User: A loop tryptophan stands out among the many acidic residues at this site on bacterial flavodoxin. What suits an 85-residue minibinder here?

Target: MEPIEPKETQQEGQDEPGEPVIGLFYGSTDGNTEAVAREIQACFARKGYDLVELVDVAEYYLAEMLEYDHLILGIPTWNVGQLQRDWEASFEELDELDLTGKQVAIFGLGDQVGYPDTFVDAMCFLAEKVEERGATLVGAWPTEGYHFRQSWAVREGRFMGLVLDELNQPELTPGRVEQWVEQLIQEFQLKRESGEG

Starting binder: RRPRQEREPDYDLVMYVQKDGDAVSAQVDVIANIPDEELDAARQRFADQVAALNDEQQQVIYAGAIQIRRNHRELRREARERLAQ

This is the structural model for those sequences.
Amino acid sequence: MEPIEPKETQQEGQDEPGEPVIGLFYGSTDGNTEAVAREIQACFARKGYDLVELVDVAEYYLAEMLEYDHLILGIPTWNVGQLQRDWEASFEELDELDLTGKQVAIFGLGDQVGYPDTFVDAMCFLAEKVEERGATLVGAWPTEGYHFRQSWAVREGRFMGLVLDELNQPELTPGRVEQWVEQLIQEFQLKRESGEG
Amino acid sequence: RRPRQEREPDYDLVMYVQKDGDAVSAQVDVIANIPDEELDAARQRFADQVAALNDEQQQVIYAGAIQIRRNHRELRREARERLAQ
Repeated sequence: MEPIEPKETQQEGQDEPGEPVIGLFYGSTDGNTEAVAREIQACFARKGYDLVELVDVAEYYLAEMLEYDHLILGIPTWNVGQLQRDWEASFEELDELDLTGKQVAIFGLGDQVGYPDTFVDAMCFLAEKVEERGATLVGAWPTEGYHFRQSWAVREGRFMGLVLDELNQPELTPGRVEQWVEQLIQEFQLKRESGEG
Repeated sequence: RRPRQEREPDYDLVMYVQKDGDAVSAQVDVIANIPDEELDAARQRFADQVAALNDEQQQVIYAGAIQIRRNHRELRREARERLAQ
């Protein structure tokens, strides 16, 4: 027995979307950045925000960023301050995008022991580019608890985004991700009320 | 979502250290379609070259590498234009 569907309702255009969808764009070569991206998505979901869509930059054009008001970008820094390959190959696509009105948070993976003078530098290049295209950066992160000499990702005493070191500090990642997700819920001004009270 | 259908050749930056006496500089080749293992090996060779330098030389190389990356778009565009000829 099926319930009778509600009669008519003028279906003009489309209904207002629900909560904003967060687009998480990541580049990952050895899978570590993808794993962090999935943990961030899961953390948002546990907090009542099942709104994160994962986008591998190797598989989709960066113009897909235009579909989101809230973006998270994830990038590892390779060796001496180098961009992850898929981000490098796609980087010029950003020059065609207008990101005005969008909020962007960045997370980066690095090796603070092996590369203390270029620690997570790749974050800087993404941050500079998206700001050039009109985005507002959010998600700035403290430098306490890290042991490096120099990073281009430090601005006014803070990292431009979440910094993780899966080689030297993997045990700290769950707590760092959880804290950063709580920060982004506030900075993105998400209005989801399920489960959070 | 719009998946990538065709991808132009990848142009990767392959950096290396060039020495001239005690002076060092970061240099770059832009290489189309370098296989992953060769790119990884080249990146490791650059890291090994840097690790063998003293602190002052390392700072010169880090500054040069940053400038190379900030010119990344121009370098790749020039490489594409060269191959299209």

Expert: Every structure and binding outcome here is computed, and none is measured. The binder meets the target through its N-terminal loop, a strand and two helices.

User: Would p.Arg43His strengthen the binder's grip?

Expert: No, predicted binding stays roughly where it was. In the first helix, arginine hydrogen-bonds to target Asn79, Gln82 and Leu83, while histidine simply rests against the first two. Those bonds appear dispensable, and the start remains the incumbent.

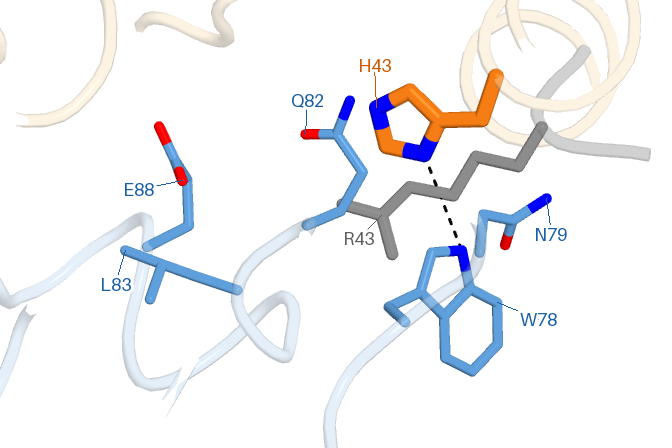
Replacement p.Arg43His, old side chain gray and new orange, with target Asn79, Gln82 and Leu83 in blue. The close-ups each come from a single predicted structure, whose polar contacts are dashed; a bond that most other predictions lack is treated as absent in the text.

User: Is binding lower or higher after p.Arg69Thr + p.Arg76Pro?

Expert: Lower, by prediction, with no reliable placement of the binder. Its Arg69 contacts target Gly81 and Phe125 in the incumbent, while its Arg76 only grazes the surface. Threonine may fall short, or proline may disrupt the second helix.

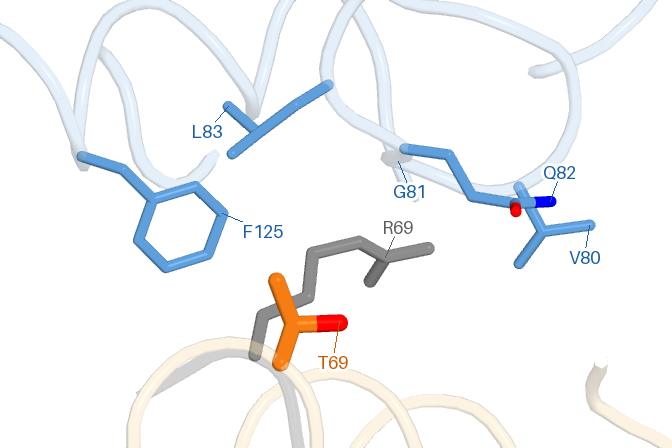
Replacement p.Arg69Thr, overlaid on the incumbent's pose near target Gly81 and Phe125.

User: Is p.Ile66Arg likely to harm binding?

Expert: No, it is predicted to be neutral. Isoleucine in the second helix lies against that target tryptophan, Trp152. Arginine also reaches target Phe125, without evident benefit, so the incumbent stands.

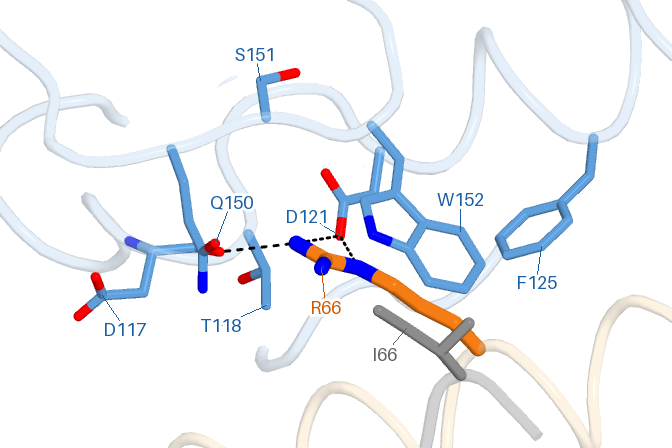
Replacement p.Ile66Arg beside target Phe125 and Trp152.

User: Does p.Leu39Val + p.Arg80Tyr improve recognition?

Expert: No, predicted recognition worsens, and the modelled complex is uncertain. Leucine leans on target Arg85, and arginine pairs with target Glu92. Shortening one or neutralizing the other could be responsible.

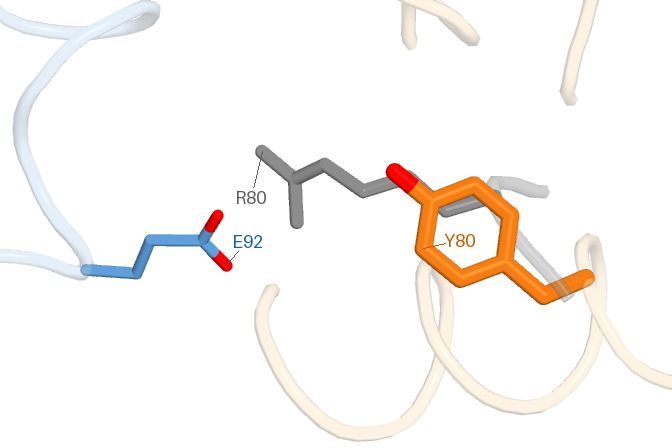
Replacement p.Arg80Tyr beside target Glu92.

User: True or false: p.Ala47Ile + p.Arg70Phe would cost some binding.

Expert: True, predicted binding falls, with no dependable docking. Isoleucine might crowd target Tyr115, which alanine touches, and phenylalanine cannot keep arginine's salt bridge to target Glu128. This round cannot separate the two.

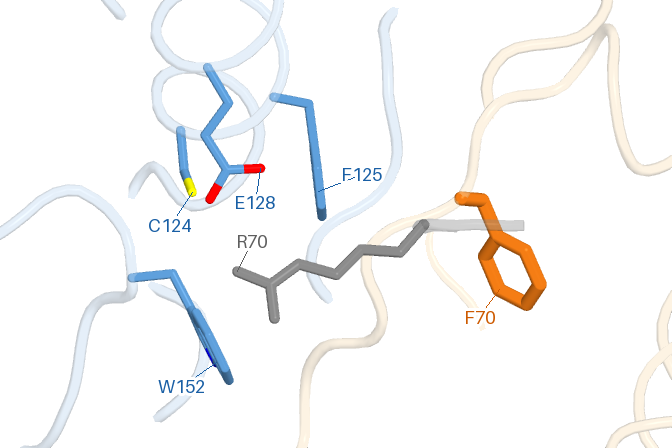
Replacement p.Arg70Phe, overlaid on the incumbent's pose near target Glu128.

User: Is p.Arg69Tyr + p.Arg73Ser a good or bad idea for binding?

Expert: Good: predicted affinity rises, and both enter the incumbent. Tyrosine gives up a hydrogen bond to target Gly81 but nestles among target Gln82, Leu83, Glu88 and Phe125, hydrogen-bonding to the glutamate. Serine turns a salt bridge with target Asp95 into a hydrogen bond and removes a positive charge near target Lys129. Better packing, less repulsion or both may outweigh the hydrogen bonds lost by binder Arg7 and Arg43.

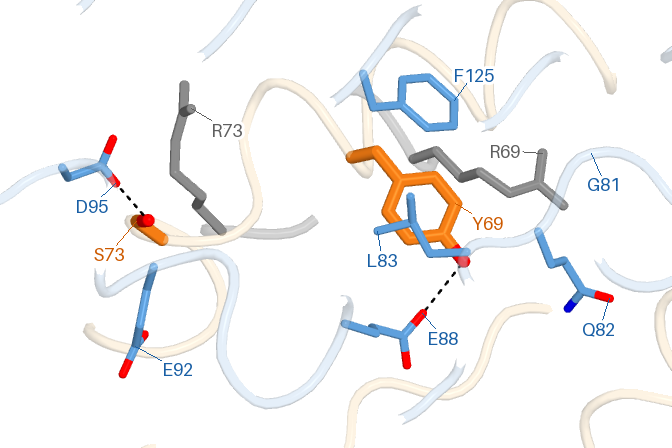
Replacements p.Arg69Tyr + p.Arg73Ser with target Glu88, Asp95 and Phe125.

User: Would p.Ile66Arg strengthen this incumbent's grip?

Expert: Yes, predicted binding strengthens greatly, and the replacement is kept. Both side chains touch target Phe125 and Trp152, but arginine adds a salt bridge to target Glu128. That bridge is absent in the earlier, neutral attempt, suggesting that the changed neighbors on the helix let it form.

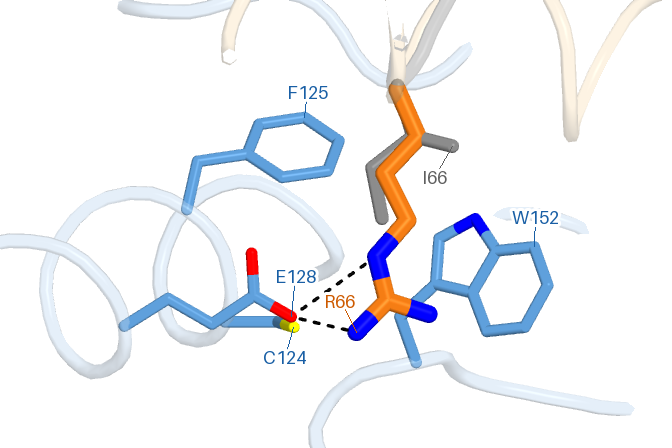
Replacement p.Ile66Arg with target Phe125, Glu128 and Trp152.

User: Is binding lower or higher after p.Met15Ile + p.Tyr62Ile?

Expert: Far lower in the prediction, so neither is kept. Binder position 15 loses a marginal contact with target Gln82. Position 62 retains target Asp117 and Thr118 but loses Val80, while binder Arg66 loses its salt bridge and its contact with target Phe125. The tyrosine ring may help seat the second helix, though its effect is not isolated.

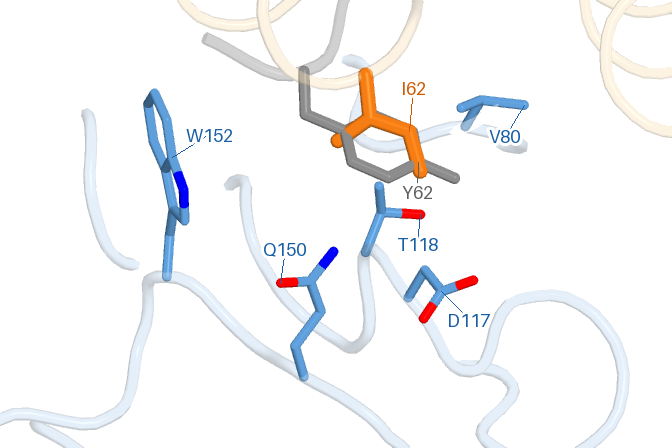
Replacement p.Tyr62Ile with target Val80, Asp117 and Thr118.

User: Is p.Asp12Tyr likely to be harmful?

Expert: No, it is predicted to help, and it joins the incumbent. Aspartate on the binder's strand sits near the like charge of target Glu88. Tyrosine removes that charge and lies against target Arg85 and Ala89, plausibly exchanging repulsion for packing, although a few contacts elsewhere disappear.

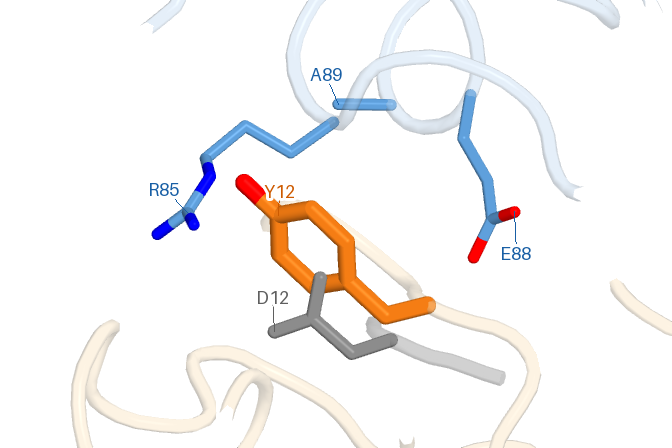
Replacement p.Asp12Tyr with target Arg85, Glu88 and Ala89.

User: Does p.Leu13Asn + p.Arg43His improve recognition?

Expert: No, predicted recognition is about the same, and the incumbent stays. Asparagine preserves leucine's contacts with target Glu88, including a hydrogen bond made through the binder's backbone. Histidine loses arginine's salt bridge to that glutamate and its bond to target Leu83, perhaps offset by binder Phe46 meeting target Val80.

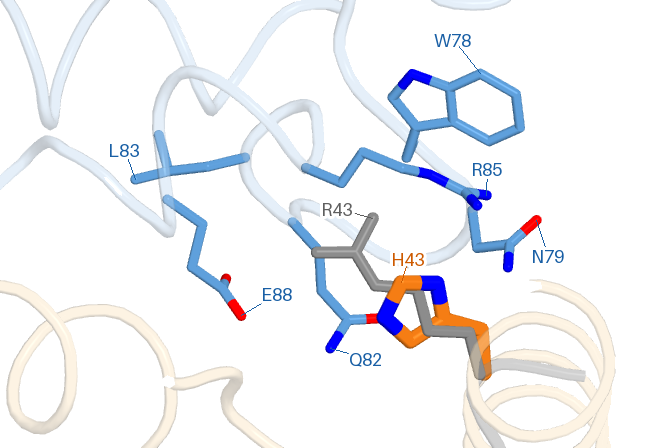
Replacement p.Arg43His with target Gln82, Leu83 and Glu88.

User: True or false: p.Asp10Arg + p.Arg76Val would cost some binding.

Expert: False; predicted binding improves, and both are carried forward. Binder Arg10 still touches target Ala89, adding a hydrogen bond to Ser90 and a salt bridge to Glu93, as suits an acidic surface. Binder Val76 keeps contact with target Glu92 but gives up the salt bridge there and a hydrogen bond to Ala89. The binder's loop also gains bonds to target Tyr61 and Glu64. Neither replacement can be credited alone.

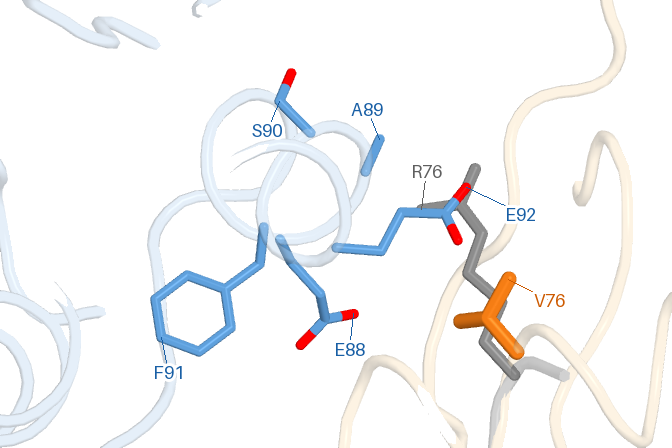
Replacement p.Arg76Val with target Ala89 and Glu92.

User: How about p.Leu13Glu + p.Arg43Met, good idea or bad?

Expert: Bad; predicted binding drops, and the incumbent stays. Glutamate puts a negative charge beside target Glu88 just as methionine removes the salt bridge to it. Binder Tyr69 also loses its hold on that residue. Since other variants tolerate losing the bridge, repulsion is a plausible cause.

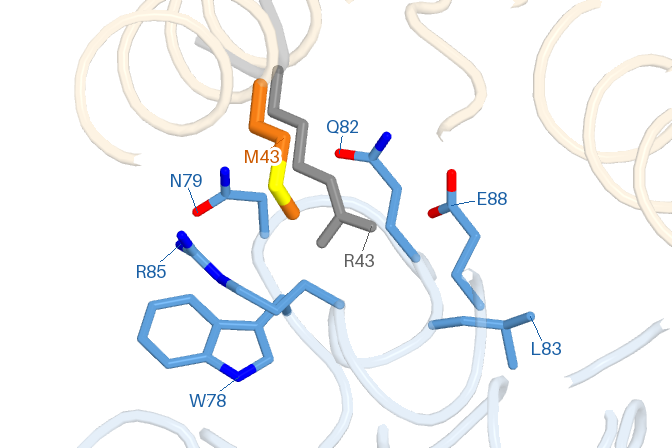
Replacement p.Arg43Met with target Trp78, Gln82 and Glu88.

User: Would p.Leu13Asn + p.Arg80Tyr strengthen the grip?

Expert: No, predicted binding hardly moves, and neither is kept. Asparagine again holds target Glu88, while tyrosine forfeits the bridge to target Glu92 and binder Arg10 loses its own. This tolerance hints that p.Leu39Val causes the earlier loss, although the background differs.

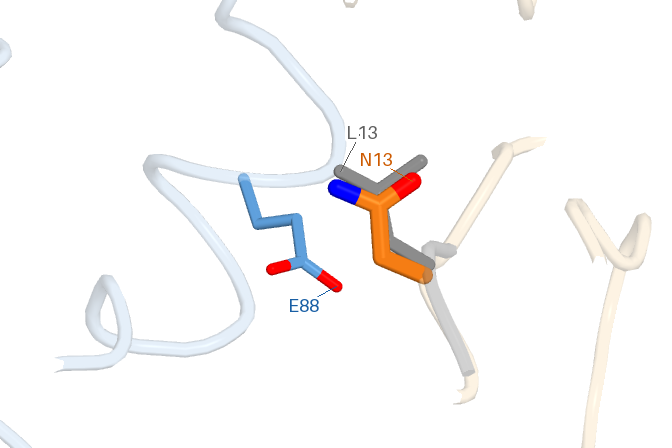
Replacement p.Leu13Asn beside target Glu88.

User: Is binding lower or higher after p.Asp36Glu + p.Arg70Lys?

Expert: Much lower by prediction, with no trustworthy bound arrangement. In the incumbent, aspartate bridges to target Arg85 and arginine to target Glu128. Both replacements conserve charge, so reach or geometry presumably matters at one or both positions.

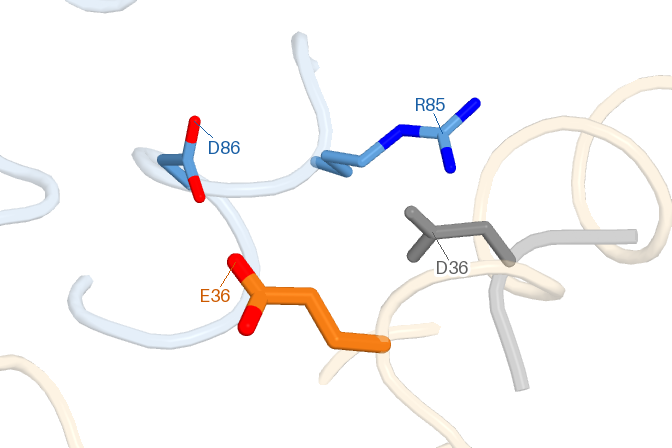
Replacement p.Asp36Glu, overlaid on the incumbent's pose near target Arg85 and Asp86.

User: Is p.Tyr12Phe likely to be harmful?

Expert: No, it is expected to be neutral, and tyrosine stays. Either ring covers target Arg85 and Ala89, so the hydroxyl seems unnecessary. Binder Arg10 meanwhile swaps target Ser90 and Glu93 for Asp86.

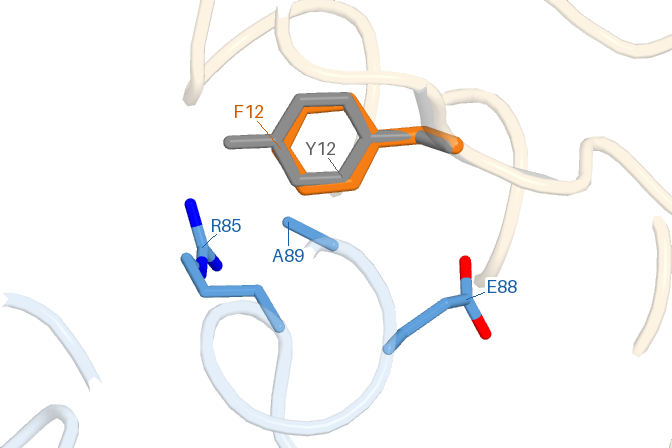
Replacement p.Tyr12Phe with target Arg85 and Ala89.

User: Does p.Arg10Tyr + p.Asp36Ser improve recognition?

Expert: No, predicted recognition worsens sharply, leaving the binder's placement unresolved. The replacements remove the charges that pair with target Glu93 and Arg85. Other variants tolerate losing the first bridge, which casts suspicion on p.Asp36Ser without proving it responsible.

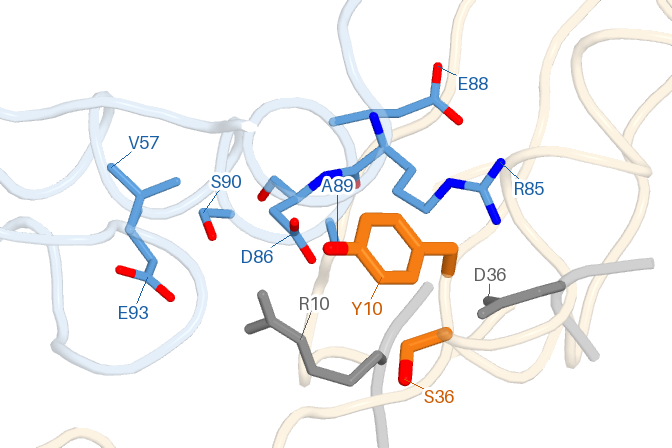
Replacements p.Arg10Tyr + p.Asp36Ser, overlaid on the incumbent's pose near target Arg85 and Glu93.

User: Which design is best overall?

Expert: The incumbent carrying p.Asp10Arg + p.Asp12Tyr + p.Ile66Arg + p.Arg69Tyr + p.Arg73Ser + p.Arg76Val, which is predicted to bind far better than the start.

Its sequence: RRPRQEREPRYYLVMYVQKDGDAVSAQVDVIANIPDEELDAARQRFADQVAALNDEQQQVIYAGARQIYRNHSELVREARERLAQ

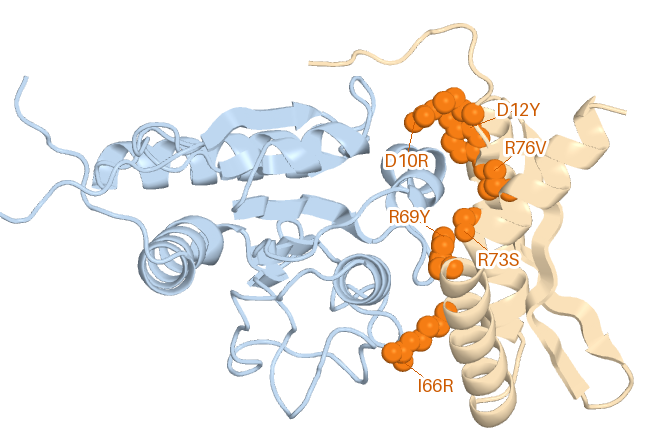
The final complex, target pale blue and binder pale orange, with changed side chains as orange spheres.

User: What does this target want from a binder?

Expert: On the second helix, the predictions favor arginine at 66, lying across target Phe125 and Trp152 to reach Glu128, in the company of binder Tyr69 and Ser73. They also favor an aromatic ring at binder position 12, against target Arg85 and Ala89, and binder Arg10 together with Val76.

Binder Asp36, Leu39, Tyr62 and Arg70 look worth preserving, although that evidence comes from paired replacements. Positions 13, 43 and 80 accept some change. The predictions argue against acidic side chains beside target Glu88, probably against proline within the second helix, and against assuming that the same charge preserves a salt bridge.